A leucine on a loop, just ahead of a short strand, was the landmark of this site on a bacterial KTSC domain-containing protein. Every structure and outcome here was computed, with a model's view of the interface deciding each comparison in place of an experiment.

The target had this sequence: MQRRHTDVYVSRSERYAIGIEEVGGSFYVSFPVSNSLCDYEEFYTITAAQFAAFRANPAAALPFVNACRRHEHDDLLVYPPGSQRGIPS

The starting design was a 94-residue minibinder: GLSREEKIRLIKELRRFFIELAKGMFPGMSEEELEEIARRNFEKRMREARGGDVELLLEAFERIVRLMEKAYPDKPEVVRRLRERYEDIKRRAQ

Co-folded model of the target and the binder:
């Protein structure tokens, strides 16, 4: 089975990942979220330029990741949020 | 209480119930992605329930079922069917 999302870099301290979406070949940033039902991830599409920059210097991803955590980039979500959207964990 | 075989069957039914619930929460995900999320989260419930203590699992699932009703505001028949399935599982555990 081919995984749809494959992490290339994982920051354990800042709790996010950067990777490749295997079906469409696009790039993403993801981070864990939780609601009372499930632990899962939110995935955000990023450009190839962002992917290259973040992979070369992961600290550069933090402002973008934190903006996603504040729901400032919902238009970039791979999976739209449901009514029980998880809180960043 | 329940025999070992009855506990195993109930645990499998709770796992299947959780997979169906997860399908409604994450529109757009493939079935494989949904099964992985459901499996990972069900295994977490199993660890919290000391490897399948049925009483602890049912306590956790009671809370999950109540949240299910909020997670599917536009699918009342799906909610009704899943609630009925859970109540049947709970009844057989008692």
């Amino acid at each position: 089975m081919q995984r749809r999302h494959t992490d290339v870099y994982v920051s354990r301290s800042e709790r996010y990942a950067i990777g490749i979406e295997e079906v469409g070949g696009s790039f993403y940033v993801s981070f864990p979220v939780s609601n009372s039902l499930c632990d899962y991830e939110e995935f955000y599409t990023i450009t190839a330029a962002q992917f290259a920059a973040f992979r070369a210097n992961p600290a550069a991803a933090l402002p973008f990741v934190n903006a996603c955590r504040r729901h400032e980039h919902d238009d970039l979500l791979v999976y739209p949020p449901g009514s029980q959207r998880g809180i960043p964990s | 209480g329940l025999s070992r075989e009855e506990k195993i069957r109930l645990i499998k039914e709770l796992r299947r119930f959780f997979i169906e619930l997860a399908k409604g929460m994450f529109p757009g995900m493939s079935e494989e992605e949904l099964e992985e999320i459901a499996r990972r989260n069900f295994e977490k419930r199993m660890r919290e329930a000391r490897g399948g203590d049925v009483e602890l699992l049912l306590e956790a699932f009671e809370r999950i079922v109540r949240l299910m009703e909020k997670a599917y505001p536009d699918k009342p028949e799906v909610v009704r069917r899943l609630r009925e399935r859970y109540e049947d599982i709970k009844r057989r555990a008692q």

That leucine, the target's Leu37, lay against the binder's Met25, Ile64 and Leu67. The strand beyond it offered Cys38, Asp39, Tyr40 and Glu41, alternating between packing surfaces and acids, and the binder also reached the target's His5, Tyr79 and Gln84. A script chose the substitutions, and each variant was compared with its parent, the best design up to that point.

We began with Met25Leu/Lys44His. The binder's Met25, in helix 1, rested on the target's Leu37 and Cys38, while Lys44, in helix 2, formed a salt bridge with the target's Asp39. The variant was a far poorer predicted binder, and it could not be placed reliably on the target. Leucine branches where methionine is slender, and histidine is short and mostly uncharged, so either could have been responsible.

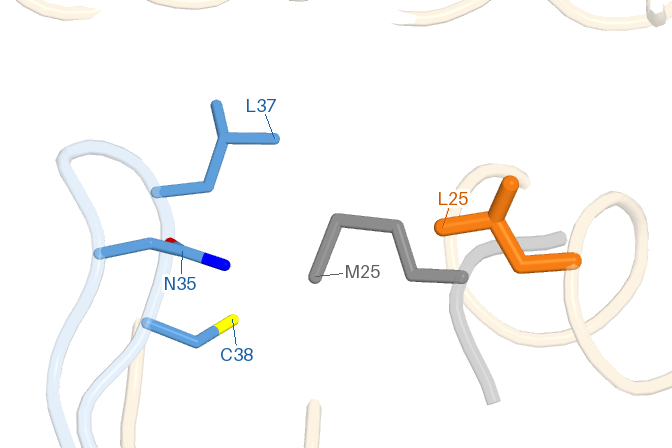
Met25Leu is overlaid on the parent's pose, with the old side chain gray, the new one orange, and the target's Asn35, Leu37 and Cys38 blue. In every panel, a dashed line is a polar contact in that particular model; a bond that most other predictions lack is treated as absent in the text.

Met29Gly removed a binder loop side chain that leaned against the target's Tyr79. This gave a poorer predicted binder. Glycine hardly grazed the ring, and although the binder's Leu21 now met the target's Cys38, that apparently did not repay the lost packing.

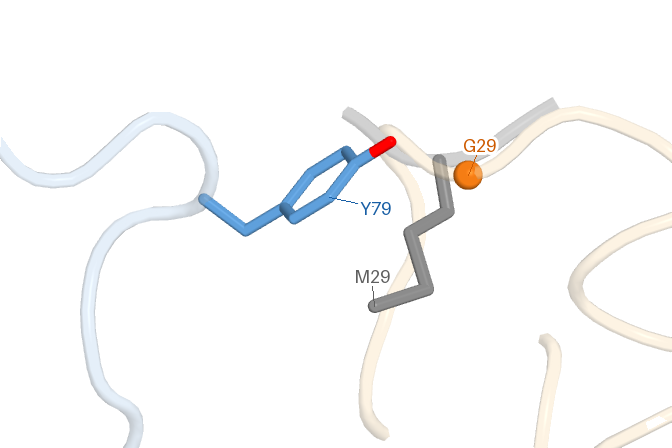
Met29Gly is shown beside the target's Tyr79.

Met29Arg/Ser30Thr replaced the same methionine on the target's Tyr79, along with a neighboring serine that had no lasting contact. The pair made a better predicted binder and became the parent. Arg29 still lay against Tyr79 and added a hydrogen bond to the backbone of the target's Glu41. Thr30 found no steady partner, while the binder's Ile37 gained contact with the target's Tyr40. Arginine probably suited the spot because its long stem can cover a ring while its tip donates hydrogen bonds.

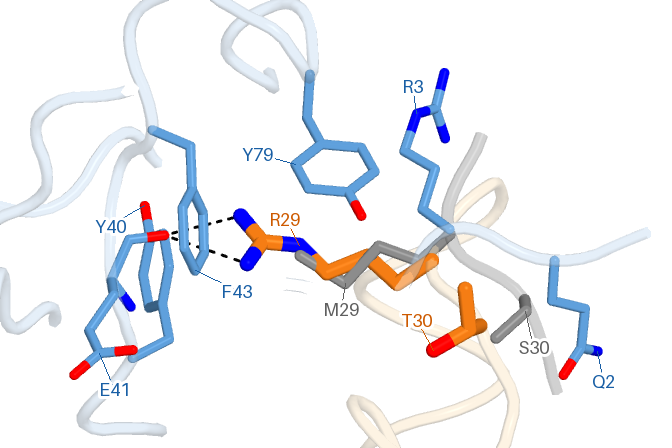
Met29Arg/Ser30Thr appears with the target's Gln2, Arg3, Tyr40, Glu41, Phe43 and Tyr79.

Phe26Tyr added a hydroxyl to a binder loop ring that sat against the target's Cys38 and Tyr40. The result was a poorer predicted binder. Tyrosine kept both contacts and even hydrogen-bonded to the target's Asn35, with some new packing elsewhere, but the binder's Glu33 and Ala71 lost their hydrogen bonds to the target's His5 and Gln84. Accommodating the hydroxyl may have disturbed the wider fit.

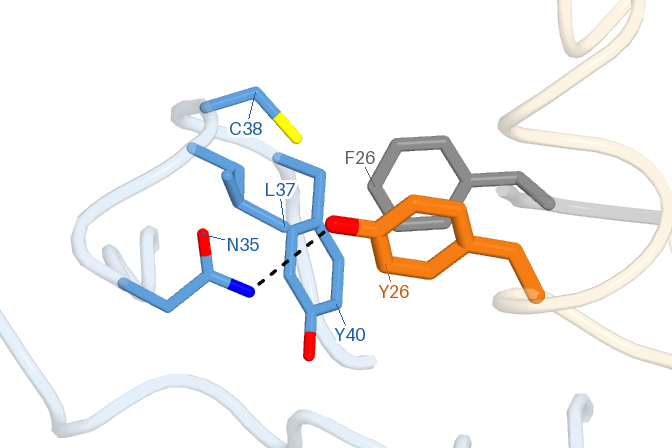
Phe26Tyr is shown among the target's Asn35, Leu37, Cys38 and Tyr40.

In helix 2, Arg45Pro replaced an arginine that hydrogen-bonded to the backbone of the target's Leu37. It was a much poorer predicted binder. Proline made no lasting contact, and the salt bridge from the binder's Lys44 to the target's Asp39 disappeared, as did contacts from helix 3. Losing arginine's hydrogen bond was a likely cause, perhaps compounded by proline distorting the helix.

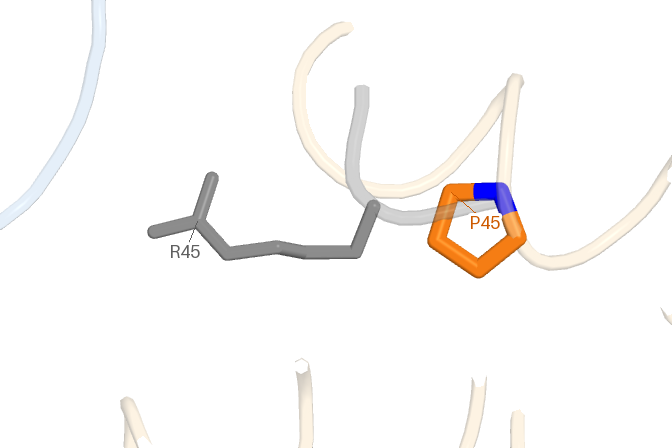
Arg45Pro is shown with the parent overlaid on the variant's pose and no target residue near enough to draw.

Phe26Leu/Glu33Ile/Arg40Asn changed several binder positions together. On the target, the phenylalanine had touched Cys38 and Tyr40, the glutamate had hydrogen-bonded to His5 and Tyr79, and the arginine had formed a salt bridge with Glu41. A far poorer predicted binder emerged, with no dependable placement. Giving up a ring, hydrogen bonds and a charge pair at once was plausibly too much, though the blame could not be divided.

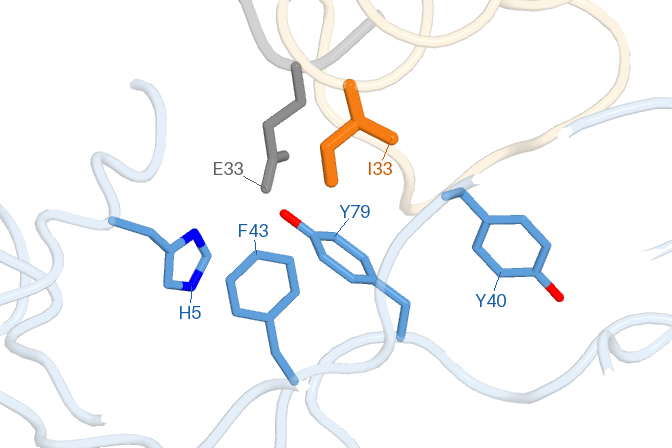
Glu33Ile is overlaid on the parent's pose near the target's His5, Tyr40, Phe43 and Tyr79.

Arg45Leu returned to the binder arginine that held the backbone of the target's Leu37. This variant was a far poorer predicted binder, and its position on the target was uncertain. Leucine is comfortable in a helix, so helix distortion alone could not explain both substitutions here. What leucine and proline share is a side chain unable to donate a hydrogen bond, which pointed to that bond as important.

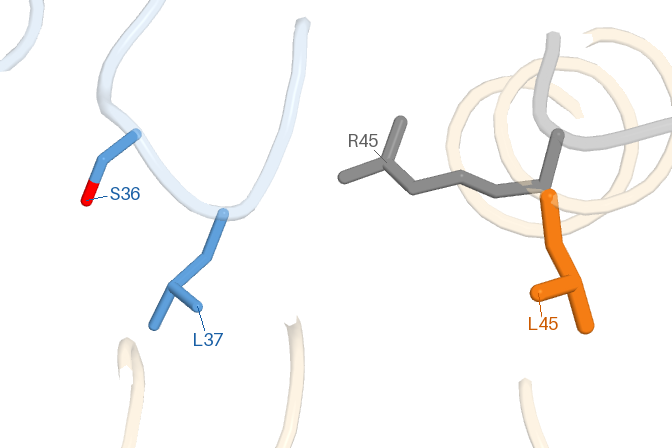
Arg45Leu is overlaid on the parent's pose beside the target's Ser36 and Leu37.

Arg29Met restored the original methionine while keeping Thr30, removing the arginine that engaged the target's Tyr79 and Glu41 backbone. The reversion was a poorer predicted binder. Methionine still met Tyr79, but the backbone hydrogen bond was gone, and other losses included the contact between the binder's Ile37 and the target's Tyr40. This comparison isolated Arg29 as useful in itself, probably through its polar tip.

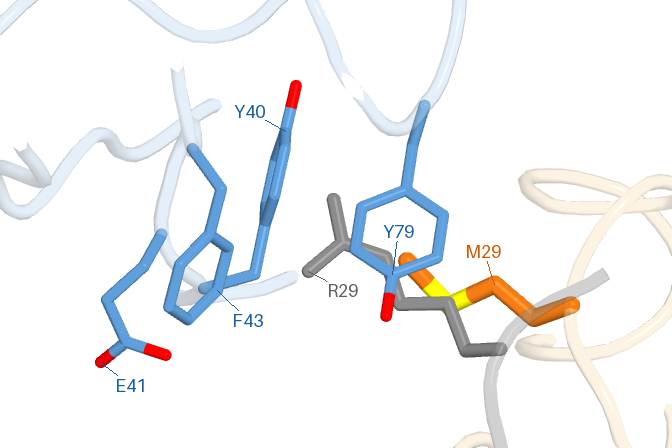
Arg29Met appears with the target's Tyr40, Glu41, Phe43 and Tyr79.

Arg29Met/Leu67Met combined that reversion with a change to a helix 3 leucine that touched the target's Leu37. It too was a poorer predicted binder. Met67 spread across the target's Ser36, Leu37 and Gln84, while Met29 again held only Tyr79. The broader packing did not appear to compensate for the missing arginine.

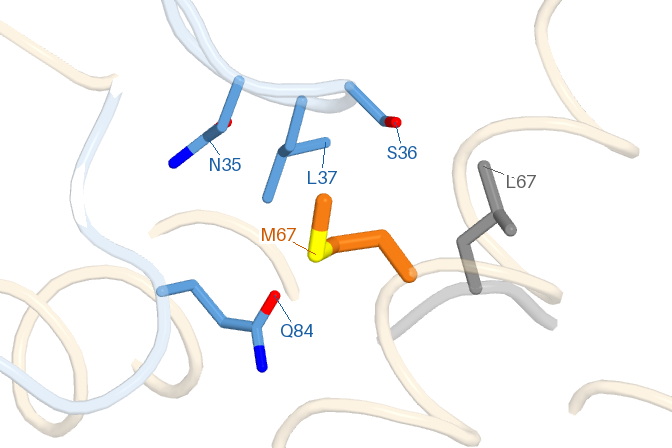
Leu67Met is shown against the target's Asn35, Ser36, Leu37 and Gln84.

Phe26Gln/Lys44Arg exchanged the binder ring on the target's Cys38 and Tyr40, and the lysine paired with its Asp39. The outcome was a poorer predicted binder, sitting in a shifted position. Gln26 reached the target's Glu41 backbone and Tyr79, and Arg44 kept the salt bridge while hydrogen-bonding to the target's Ser34. However, the binder's Arg29 lost its backbone bond and came near the target's Arg3, a like charge, and the binder's Glu33 lost its hydrogen bonds. The rearrangement probably cost more than it supplied, though neither substitution was tested alone.

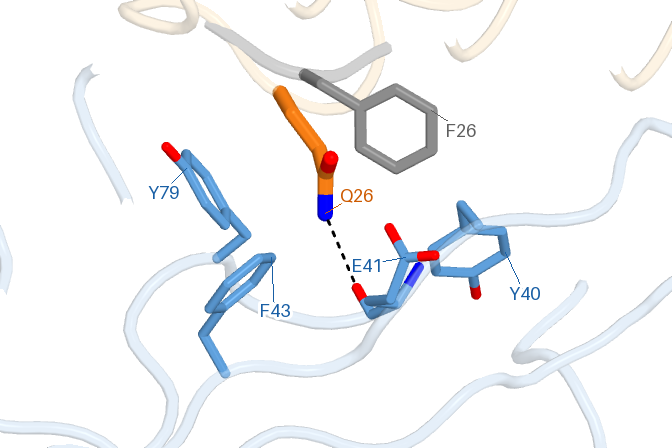
Phe26Gln is shown with the parent overlaid on the variant's pose, near the target's Tyr40, Glu41, Phe43 and Tyr79.

Phe26Lys put a flexible, charged chain in place of that same ring on the target's Cys38 and Tyr40. This made a much poorer predicted binder. The binder moved, and lysine retained Tyr40 but let go of Cys38. Together with the other variants at position 26, it suggested that this patch preferred a flat, wholly nonpolar ring.

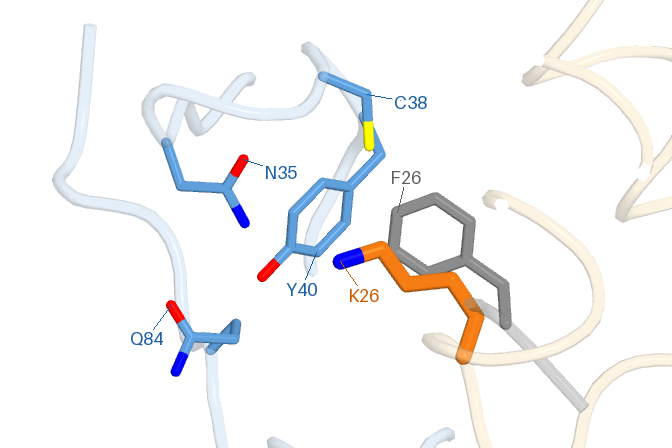
Phe26Lys appears with the target's Asn35, Cys38, Tyr40 and Gln84.

Ile11Lys changed a helix 1 residue that had no regular contact with the target. It proved a better predicted binder and was carried forward. Lysine had no steady partner on the target either, so the contacts did not explain the gain.

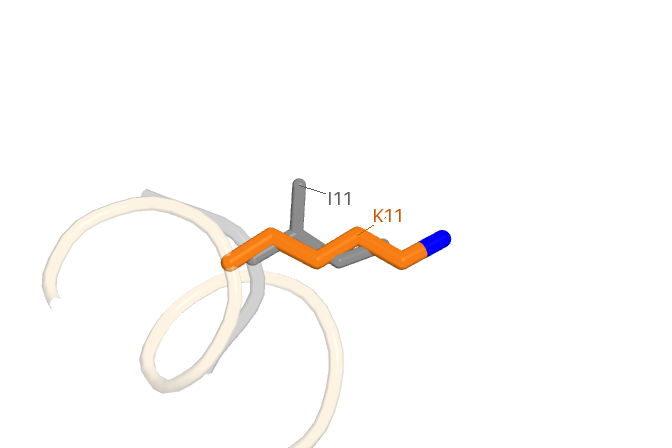
Ile11Lys is shown with no target residue close enough to draw.

Arg29Asn shortened the binder side chain that spanned the target's Tyr79 and Glu41 backbone. Against the new parent, it was a far poorer predicted binder. Asparagine touched Tyr79 but made no bond to Glu41, and the binder's Thr30 lost a contact with the target's Arg3. Since asparagine can also donate hydrogen bonds, arginine's reach, and possibly its charge, seemed to matter.

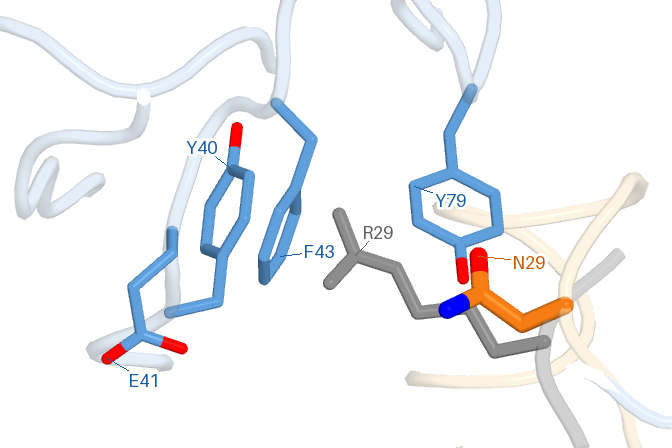
Arg29Asn is shown among the target's Tyr40, Glu41, Phe43 and Tyr79.

Leu10Ile moved a side-chain branch at a helix 1 position without persistent target contact. The variant was a better predicted binder and took over as parent. Isoleucine likewise had no steady contact, and the binder's Leu21 came away from the target's Cys38, leaving no evident explanation at the interface.

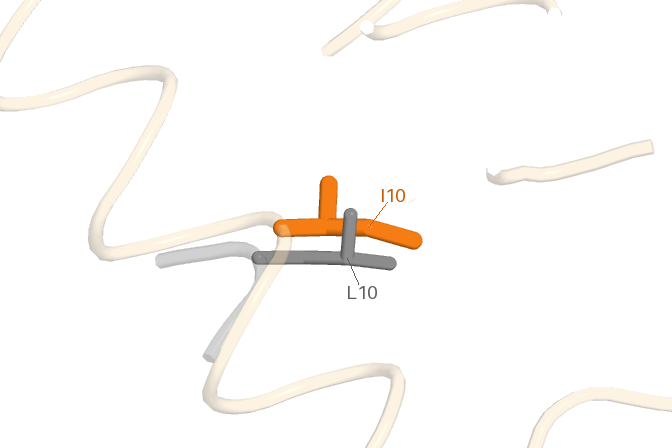
Leu10Ile appears with no target residue within drawing distance.

Asn41Glu/Lys44Ala/Leu67Glu altered helices 2 and 3. The binder's Asn41 had touched the target's Cys38 and hydrogen-bonded to its Asp39 backbone, the lysine had paired with Asp39, and the leucine had rested on the target's Leu37. The combination was a much poorer predicted binder, for which no trustworthy arrangement emerged. Adding an acid and removing a base near Asp39 may have caused repulsion, and glutamate is an unlikely partner for a leucine, but these effects were not separated.

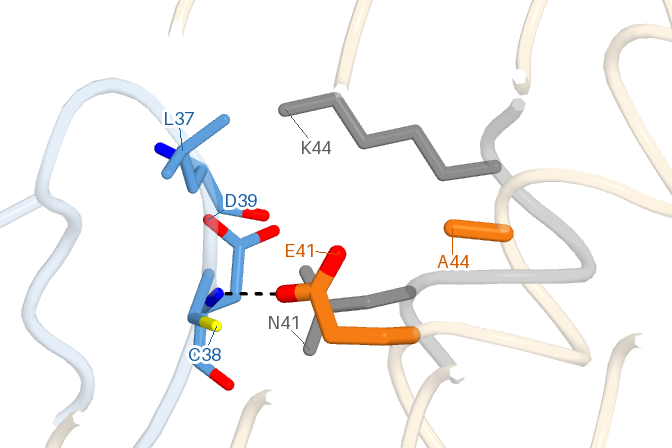
Asn41Glu/Lys44Ala is shown with the target's Leu37, Cys38 and Asp39.

In Arg15Leu/Gly24Val/Glu33Met, the helix 1 arginine and glycine had no stable target contacts, whereas the helix 2 glutamate hydrogen-bonded to the target's His5 and Tyr79. This was a better predicted binder, and all three substitutions passed into the parent. Leu15 and Val24 remained without steady partners, but Met33 nestled against the target's His5, Phe43 and Tyr79. The binder's Phe18 also gained the target's Cys38, while its Met68 left the target's Leu37. A flexible, nonpolar methionine plausibly suited that cluster of rings, although it could not be credited alone.

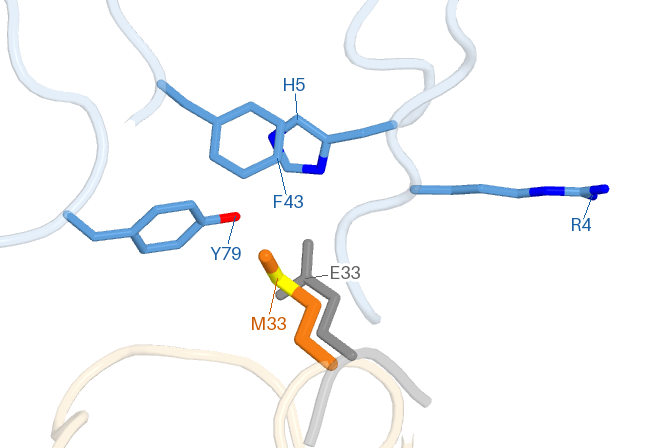
Glu33Met appears beside the target's Arg4, His5, Phe43 and Tyr79.

Ile37Trp enlarged a binder residue in helix 2 that fitted against the target's Cys38 and Tyr40. It yielded a far poorer predicted binder. Tryptophan kept Cys38 and hydrogen-bonded to the target's Asp39 backbone, but lost Tyr40. The binder's Phe18 and Asn41 also stopped packing against Cys38, and its Met33 left the target's Phe43. The bulky ring probably pried its neighbors away.

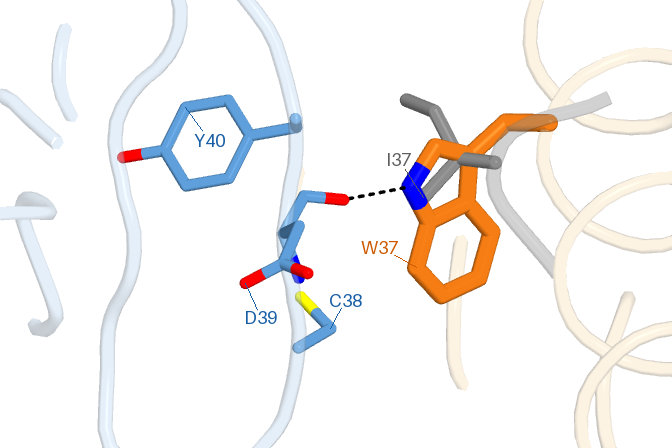
Ile37Trp is shown with the target's Cys38, Asp39 and Tyr40.

The best design overall therefore carried Leu10Ile/Ile11Lys/Arg15Leu/Gly24Val/Met29Arg/Ser30Thr/Glu33Met. It was a far better predicted binder than the starting design, with a confidently modelled interface.

Its sequence was: GLSREEKIRIKKELLRFFIELAKVMFPGRTEEMLEEIARRNFEKRMREARGGDVELLLEAFERIVRLMEKAYPDKPEVVRRLRERYEDIKRRAQ

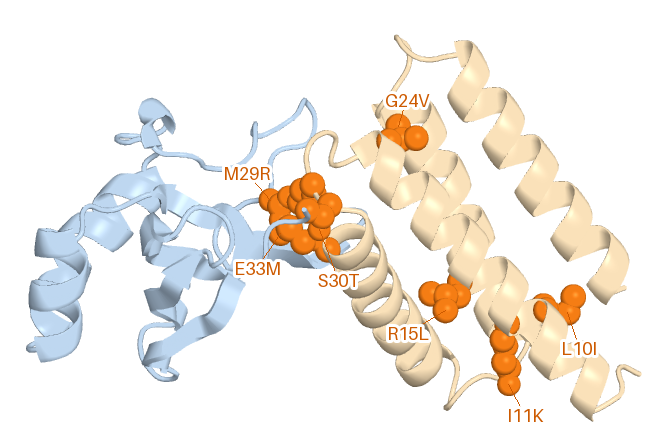
The whole final complex is shown with the target pale blue, the binder pale orange, and side chains that differ from the start as orange spheres.

So what did this target want from a binder? The predictions favored close nonpolar packing, with the binder's Met25, Ile64 and Leu67 around the target's Leu37, and a plain aromatic ring at binder position 26 and a modest aliphatic side chain at 37 against the target's Cys38 and Tyr40. They also favored long hydrogen-bond donors aimed at the target's backbone, most clearly the binder's Arg29 to Glu41 and its Arg45 to Leu37.

Other preferences rested on combined substitutions and were less certain. These were methionine at binder position 33 among the target's rings, asparagine at 41 on the target's Asp39 backbone, and positive charges at 40 and 44 facing the target's Glu41 and Asp39. The binder's Ile10 and Lys11 were favored for reasons the contacts did not reveal.

The predictions argued against polar groups at binder position 26, extra bulk at 37, and shorter or nonpolar replacements for Arg29 and Arg45, and more tentatively against acids at 41 and 67. Even variants that gained a hydrogen bond were poorer predicted binders when it came at the expense of the surrounding fit.